Mutating an antibody Fv against a Rop family protein

The target was a bacterial Rop family plasmid primer RNA-binding protein.

Target sequence: MTDEELKNLEKEGRKLKRKSQEWASQLHDLVEDRLPAGYEELPTMSQSAYDACKAWADANARLMAATETAS

Starting Fv, with VH and VL each numbered sequentially: VH: QVQLQQSGPRLVRPSQTLSLTCAISGDSITSSSNYWSWIRQSPSRGLEWLGRTDYHLFRQDDYAVSVKSRITVNPDTSRNQFTLQLNSVTPEDTALYYCARDYLNFESGTFILDYWGQGTLVTVSS VL: QSALTQPASVSGSPGQSITISCTGTSSAVVDLDDLSWYQQHPDKAPKVLLYEVSKRPSGVSSRFSGSKSGNTASLTISGLQAEDQADYHCSSEDLSDLVVFGGGTKLTVL

Predicted starting complex, target first:
Amino acid sequence: MTDEELKNLEKEGRKLKRKSQEWASQLHDLVEDRLPAGYEELPTMSQSAYDACKAWADANARLMAATETAS
Amino acid sequence: QVQLQQSGPRLVRPSQTLSLTCAISGDSITSSSNYWSWIRQSPSRGLEWLGRTDYHLFRQDDYAVSVKSRITVNPDTSRNQFTLQLNSVTPEDTALYYCARDYLNFESGTFILDYWGQGTLVTVSS
Amino acid sequence: QSALTQPASVSGSPGQSITISCTGTSSAVVDLDDLSWYQQHPDKAPKVLLYEVSKRPSGVSSRFSGSKSGNTASLTISGLQAEDQADYHCSSEDLSDLVVFGGGTKLTVL
Repeated sequence: MTDEELKNLEKEGRKLKRKSQEWASQLHDLVEDRLPAGYEELPTMSQSAYDACKAWADANARLMAATETAS
Repeated sequence: QVQLQQSGPRLVRPSQTLSLTCAISGDSITSSSNYWSWIRQSPSRGLEWLGRTDYHLFRQDDYAVSVKSRITVNPDTSRNQFTLQLNSVTPEDTALYYCARDYLNFESGTFILDYWGQGTLVTVSS
Repeated sequence: QSALTQPASVSGSPGQSITISCTGTSSAVVDLDDLSWYQQHPDKAPKVLLYEVSKRPSGVSSRFSGSKSGNTASLTISGLQAEDQADYHCSSEDLSDLVVFGGGTKLTVL
């Protein structure tokens, strides 16, 4: 993996992390402020949070693997 | 309608700290999608982004390399405002300073400077 | 030098279309997928016209459009009007998420 490809992977990872943090914040607000009335949102919101976090985790694993081989 | 209103001194002596305030109306500093930035403009350098901060669960600050050792951007939730502190100023820091909302588009993970304050011309001289 | 290069000035007549370019020095320095365009009238704050290359915020005329090819992004203004006379700035994030502005382009409507 070239230095440019590695830097692009790092940037994509940071964008995915920001997306996952936004979903985590929305889930936090649902739990803190809107339950029990908002319970019907839980399945969809937790799936969205999971998907965003998983996307980050997959990208981060690729980044970690790439930095190990480059060293 | 989101509005940003700036305040602060227009003259600062070399070596002092430049402090500016940006008051927010029509939005909340605690909104999870909102970050808050300072930008400055001078004839010689054009627009120069200085840094951003937020107030939410995963607080994240970014500062331009040129000012990173001297800058702090802080939220103030009690007054719904944020501040710029730039230490150890020199005449090179003379510029028109803007605050702006740095909105996070969560679909793409990118930032957009979508609302700007009116600008504050700050002169650094003895 | 800025990592984003713009022409210093462009001009056009009312009713024409004009294009302003913004060129990155290399894709290893600036990510043009994050590129925004700002309009700034004299003595006014900048106003966002486009973000993420071609996306238009609510309230911005469809006369403003954006594209990119290679390391160059373009702002196109169709149906040029006198009120379009302003400075135009491109902006993007470097690979460390730090914001970079181009040098600005002065548009004159003749």

Nothing was tested at the bench; all structures and effects on binding were computed.

The first mutant, VH p.Phe58Lys + p.Glu107Pro + p.Gly109Phe + VL p.Asp97Lys, had far lower predicted affinity than the starting design, which remained the incumbent. Originally, VH Phe58 rested against target Gln21 and Ala24, the backbones of VH Glu107 and Gly109 hydrogen-bonded to target Lys19 and Arg18, and VL Asp97 formed salt bridges with target Lys11, Arg14 and Arg18. The mutant could not be placed reliably, so repulsion between VL Lys97 and that basic patch was only a plausible explanation.

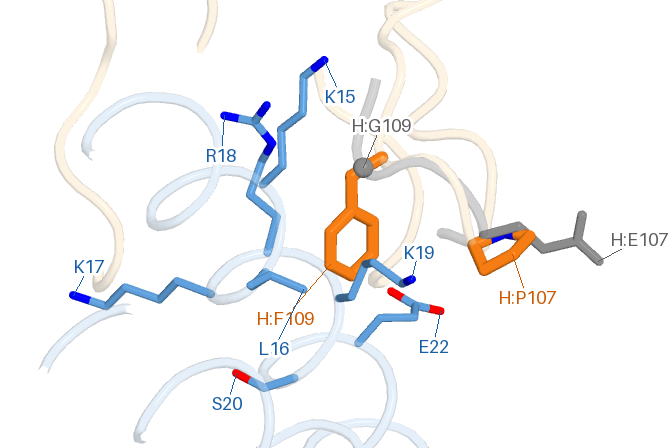
VH p.Gly109Phe + p.Glu107Pro laid onto the earlier pose near target Arg18 and Lys19, with old side chains gray, new ones orange and target residues blue. These views use one predicted model apiece and draw its polar contacts as dashes; the discussion ignores those that don't recur across predictions.

VH p.Phe58Lys + p.Gly109Phe + VL p.Ala28Gly + p.Asp97Lys was predicted to make binding much weaker. VL Ala28 had touched target Glu4, and glycine removed its methyl group, but no dependable pose showed the consequences. VH Glu107 was intact here, so the earlier proline was not required for a large loss.

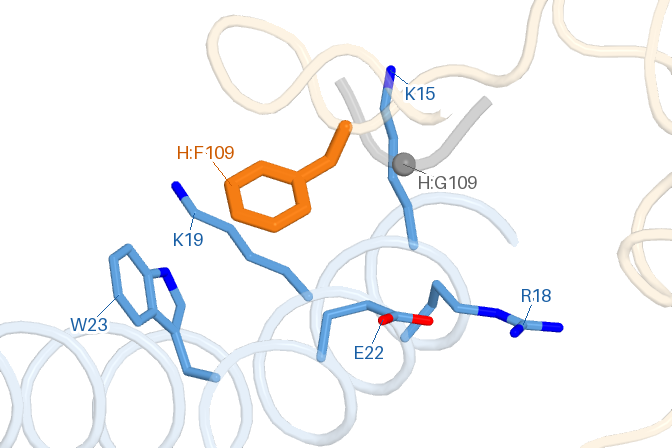
VH p.Gly109Phe beside target Lys15, Arg18, Lys19, Glu22 and Trp23.

For VH p.Leu57Pro + p.Gly109Tyr, the computed call was weakened binding. VH Leu57, in CDR-H2, had leaned on target His28, while VH Gly109, in CDR-H3, had bonded to target Arg18. Proline restricts the backbone and may have distorted CDR-H2, though the uncertain pose and paired mutations left the cause open.

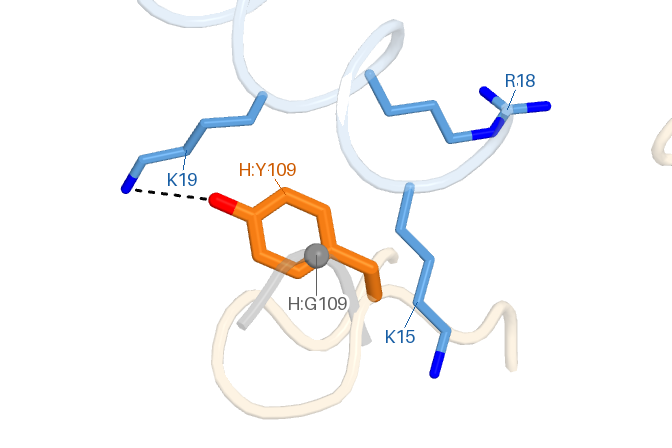
VH p.Gly109Tyr with target Lys15, Arg18 and Lys19.

VH p.Leu57His + p.Phe111Trp seemed about neutral for predicted binding, and the incumbent stayed. VH Trp111 lay against target Arg18 as phenylalanine had, consistent with either ring suiting arginine's flat, charged end. VH His57 made no lasting contact, but neighboring VH Phe58 picked up target Ser25 and His28, perhaps compensating. VL lost its contacts with target Glu4 and the salt bridge from VL Glu93 to target Lys11.

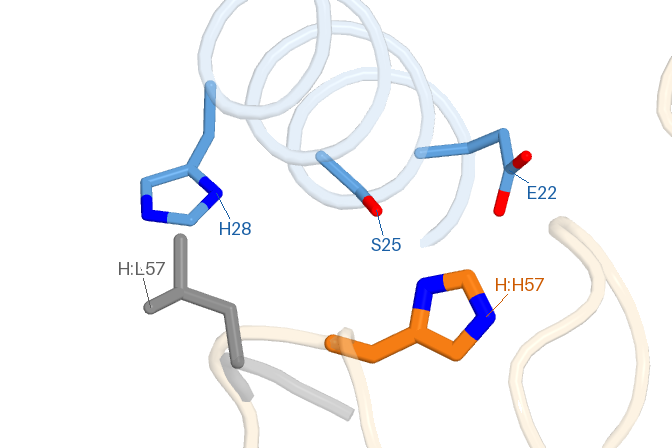
VH p.Leu57His near target Glu22, Ser25 and His28.

Computed against the incumbent, VH p.Leu57Lys + p.Phe111Gln was negative for binding. Flexible polar side chains replaced the hydrophobic ones that had met target His28 and Arg18. Poorer packing was a reasonable guess, but there was no trustworthy pose to check it against.

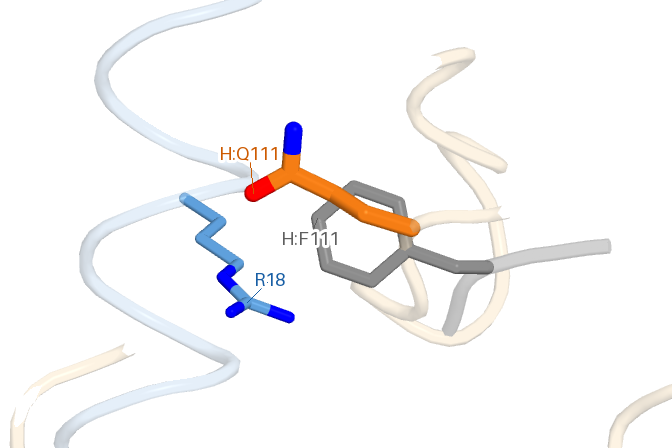
VH p.Phe111Gln beside target Arg18.

VH p.His56Tyr + p.Ser108His reduced modelled target engagement. VH His56 had only grazed target Ser25, and VH Ser108 had brushed target Lys15 and Lys19. Those marginal contacts did not explain the loss, and the mutant's placement was unresolved.

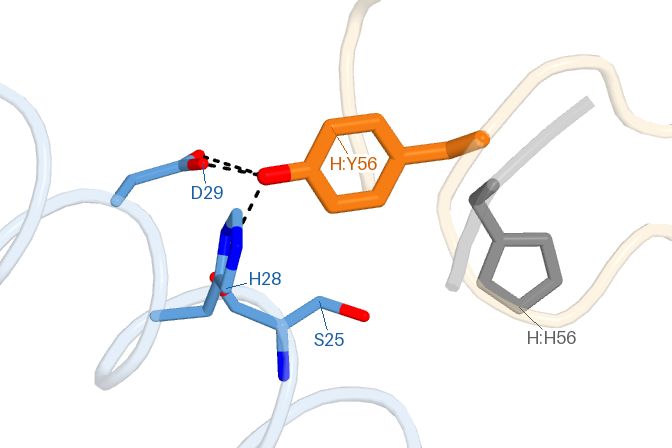
VH p.His56Tyr with target Ser25, His28 and Asp29.

Following VH p.Tyr55Arg + p.His56Arg + p.Gly109Tyr + VL p.Ser27Asp, predicted affinity increased greatly, and this mutant became the incumbent. VH Tyr109 kept the backbone hydrogen bond to target Arg18 and added packing across target Arg18, Lys19 and Glu22, whose long side chains offer a ring plenty of carbon surface. VH Arg55 formed a salt bridge with target Glu22 where tyrosine had made no stable contact, although it also approached the like-charged target Arg18. Neither VH Arg56 nor VL Asp27 held the target steadily.

Elsewhere, VH Thr110 gained a hydrogen bond to target Lys15, and VL Asp31 and Asp34 gained salt bridges to target Arg14. VL let go of target Glu4, VH Leu104 of target Arg18, and VH Phe106 of target Trp23. The new ring and salt bridges were likely contributors, but no mutation was isolated, and the same VH Tyr109 had already appeared in a weaker mutant alongside VH Pro57.

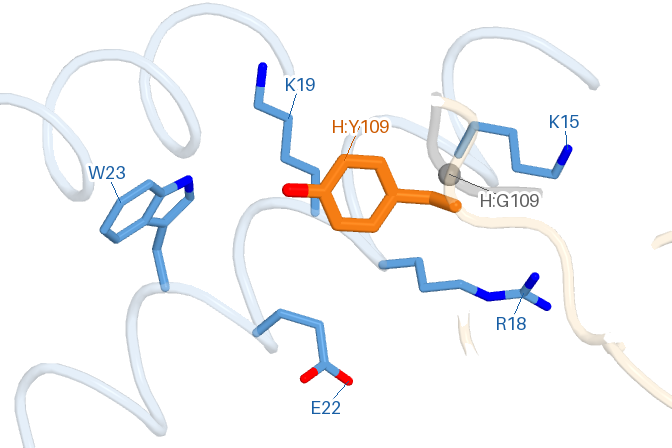
VH p.Gly109Tyr among target Lys15, Arg18, Lys19, Glu22 and Trp23.

On this new background, VH p.Leu57Pro + VL p.Leu98Asn was predicted to make binding much weaker. VH Leu57 had sat against target Ser25 and His28, whereas VL Leu98 had no persistent contact. No reliable pose emerged, but another loss involving VH Pro57 strengthened the suspicion that the loop tolerated proline poorly.

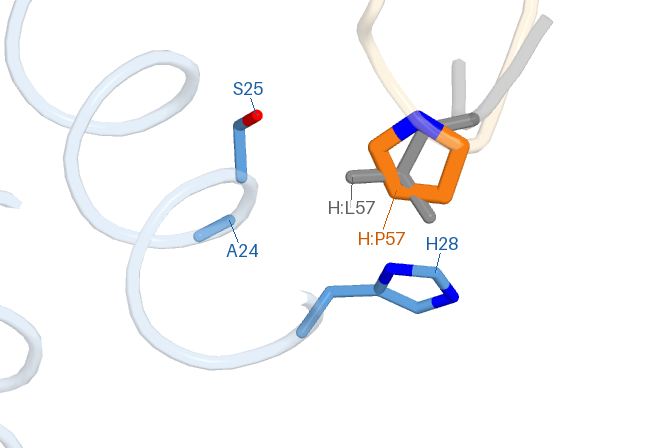
VH p.Leu57Pro near target Ala24, Ser25 and His28.

For VH p.Asn34Ser + p.Arg55Tyr + p.Phe58Lys + VL p.Asp94Tyr, the computed call was greatly weakened binding. The mutations removed the charge that paired VH Arg55 with target Glu22 and the VH Phe58 ring that covered target Gln21 and Ala24. VH Asn34 and VL Asp94 had little or no contact to lose, which cast suspicion on the CDR-H2 changes, though the new contacts could not be established.

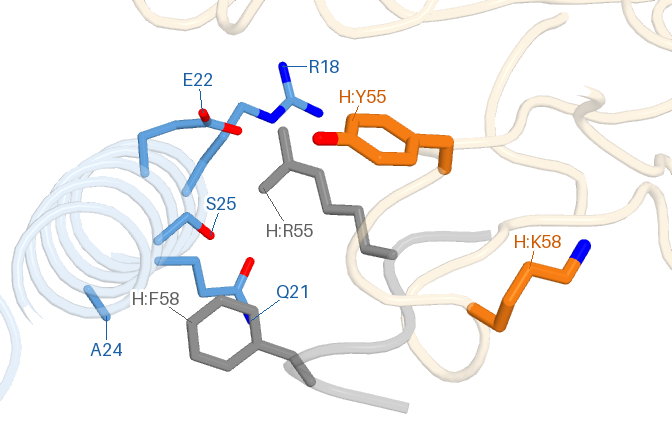
VH p.Arg55Tyr + p.Phe58Lys laid onto the earlier pose, with target Arg18, Gln21, Glu22 and Ala24.

Placed in the incumbent, VH p.Tyr109Phe + p.Phe111Ser + VL p.Asp31Arg + p.Asp34Leu seemed highly unfavorable to predicted binding. Both VL aspartates had paired with target Arg14, and VL Asp34 also with target Lys15, so reversing one charge and removing the other probably suited this basic surface badly. The VH Phe111 ring beside target Arg18 and the VH Tyr109 hydroxyl also disappeared. The pose was too uncertain to suggest which mattered most.

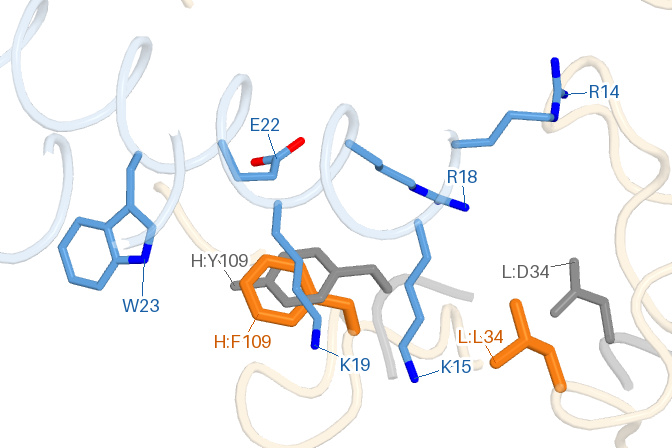
VH p.Tyr109Phe + VL p.Asp34Leu with target Arg14, Lys15, Arg18, Lys19 and Glu22.

Computed against the incumbent, VH p.Phe111Ser + VL p.Glu93Asp was strongly negative for binding. VH Ser111 lost the ring's contact with target Arg18, while VL Asp93 kept a salt bridge to that arginine and exchanged target Arg14 for Lys15. The backbone bond from VH Tyr109 to target Arg18 went, as did the bridges from VL Asp31 and Asp34 to target Arg14. New bridges from VH Arg56 to target Asp29 and Glu32 apparently could not repay the disruption around the target's arginines.

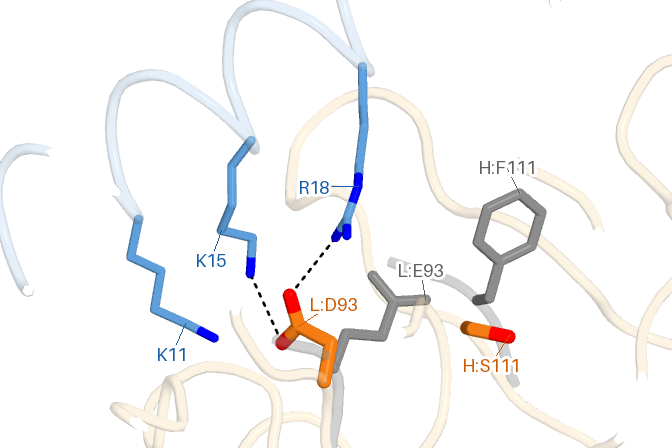
VL p.Glu93Asp + VH p.Phe111Ser near target Lys11, Lys15 and Arg18, with the old binder laid onto the new pose.

VH p.Arg55Lys + p.Phe58Pro sharply reduced modelled target engagement. Lysine preserved the charge that had paired with target Glu22, but it has less reach and hydrogen-bonding capacity than arginine. Proline removed the ring beside target Gln21 and Ala24 and constrained the loop. Either could have hurt, and the model settled on no convincing arrangement.

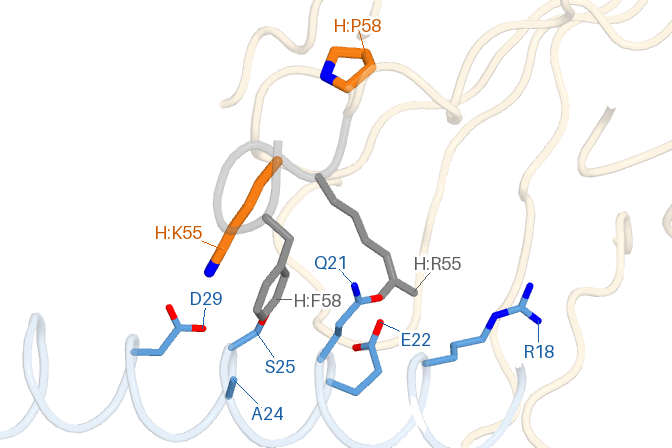
VH p.Arg55Lys + p.Phe58Pro laid onto the earlier pose, with target Gln21, Glu22, Ala24 and Ser25.

Following VH p.Arg55Ile + p.Leu57Tyr + VL p.Asp94Thr + p.Asp97Glu, predicted affinity decreased. VH Tyr57 retained contact with target Ser25 and His28 and added a hydrogen bond to that serine's backbone. However, VH Ile55 offered target Glu22 no partner, and VH Phe58 left target Gln21 and Ala24. VL Thr94 only skimmed target Arg14, as before. VL Glu97 still touched target Arg14 but lost the salt bridges to it and Arg18, so conserving the charge did not conserve the pairing.

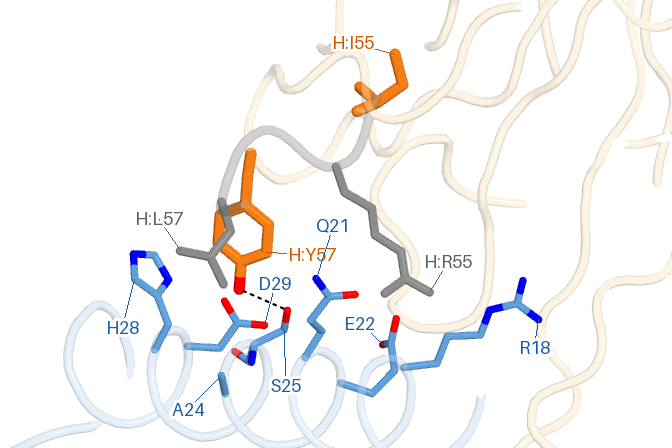
VH p.Leu57Tyr + p.Arg55Ile with target Arg18, Glu22, Ser25 and His28.

For VH p.Arg55Ile + p.Tyr103Arg + p.Thr110Ile + VL p.Asp97Ile, the computed call was weakened binding. VH Ile55 and VL Ile97 gave up their predecessors' salt bridges without finding stable packing. VH Ile110 traded a hydrogen bond to target Lys15 for nonpolar contact, and VH position 103 remained uninvolved. VL Asp31 and Asp34 also lost target Arg14. Gains elsewhere, including a hydrogen bond from VH Gln60 to target Gln21, seemed insufficient to compensate.

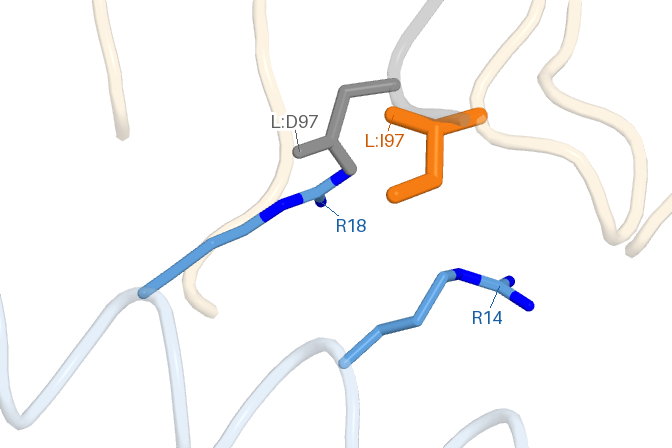
VL p.Asp97Ile beside target Arg14 and Arg18.

VL p.Asp31Phe + p.Asp97Phe was predicted to make binding stronger, and both mutations were carried into the new incumbent. The aspartates' salt bridges to target Arg14 and Arg18 gave way to broader packing: VL Phe31 lay along target Lys11 and Lys15, and VL Phe97 against target Arg14, Lys15 and Arg18. Aromatic rings can cover the carbon stems of basic residues and attract their charges through cation–π interactions, which may be why VL Phe97 engaged where isoleucine had not.

The surroundings shifted too. Framework VH Asp62 now paired with target Arg18, possibly offsetting the approach of like-charged VH Arg52, and VH Phe106 gained target Lys19. VH Phe111 and the backbone of VH Tyr109 released target Arg18, and VH Thr110 lost its bond to target Lys15. Neither phenylalanine could be credited alone.

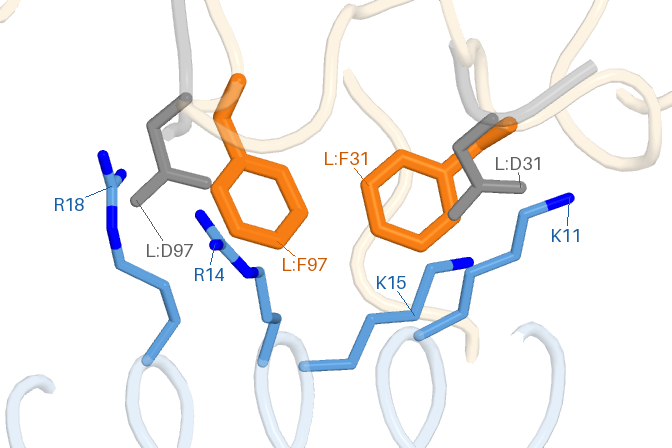
VL p.Asp97Phe + p.Asp31Phe with target Lys11, Arg14, Lys15 and Arg18.

Placed in the incumbent, VH p.Arg56His + p.Phe106Glu seemed highly unfavorable to predicted binding. VH Phe106 had nestled against target Lys19, Glu22 and Trp23, whereas glutamate made no sustained contact, perhaps because it lacked the ring and brought negative charge toward target Glu22. VH Arg56 had rested on target Arg18 despite their like charges, while histidine met target Ser25. The overall pose also changed, so these local explanations were tentative.

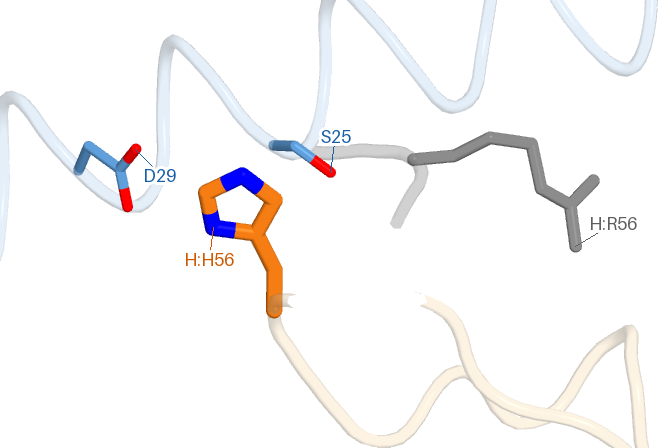
VH p.Arg56His near target Ser25 and Asp29, with the old binder laid onto the new pose.

The best design overall carried VH p.Tyr55Arg + p.His56Arg + p.Gly109Tyr + VL p.Ser27Asp + p.Asp31Phe + p.Asp97Phe. It was predicted to bind far better than the start, with a confidently modelled interface.

Final sequence: VH: QVQLQQSGPRLVRPSQTLSLTCAISGDSITSSSNYWSWIRQSPSRGLEWLGRTDRRLFRQDDYAVSVKSRITVNPDTSRNQFTLQLNSVTPEDTALYYCARDYLNFESYTFILDYWGQGTLVTVSS VL: QSALTQPASVSGSPGQSITISCTGTSDAVVFLDDLSWYQQHPDKAPKVLLYEVSKRPSGVSSRFSGSKSGNTASLTISGLQAEDQADYHCSSEDLSFLVVFGGGTKLTVL

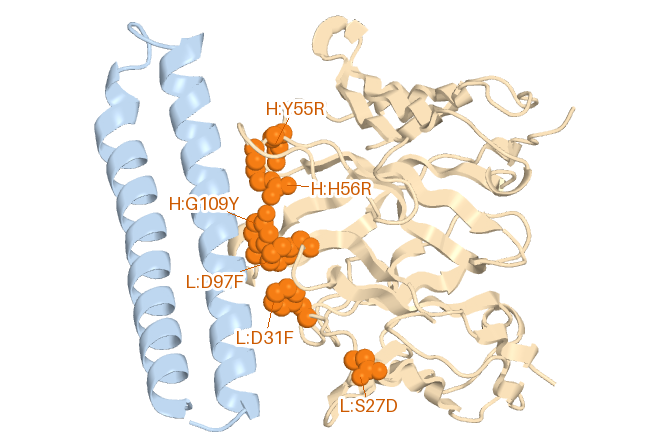
The whole final complex, with the target pale blue, the binder pale orange and side chains that differ from the start as orange spheres.

The predictions favored aromatic side chains spread along the target's charged helical surface: VL Phe31 and Phe97 over target Lys11, Arg14, Lys15 and Arg18, VH Tyr109 over target Lys15, Arg18, Lys19 and Glu22, and VH Phe106 reaching target Trp23. Selected polar partners accompanied them, with VL Asp34 on target Lys15, VH Asp62 on target Arg18, and VH Tyr35 and Tyr109 hydrogen-bonding to target Glu22. Loop backbones supplied further bonds to the target's basic residues, and hydrophobic VH Leu57 met target His28. Every mutant that replaced VH Arg55 fared worse, although its final contact was a backbone hydrogen bond to target Ser25, so the earlier salt bridge may not explain its value.

The predictions disfavored combinations with proline or lysine at VH 57 or 58, positive charge at VL 31 or 97, glutamate at VH 106, or serine or glutamine in place of the ring at VH 111. Because mutations always came in groups, these preferences remained inferences. On the target's basic patch, the modelled trade of salt bridges for packing paid off when aromatic rings took over and some acidic partners remained.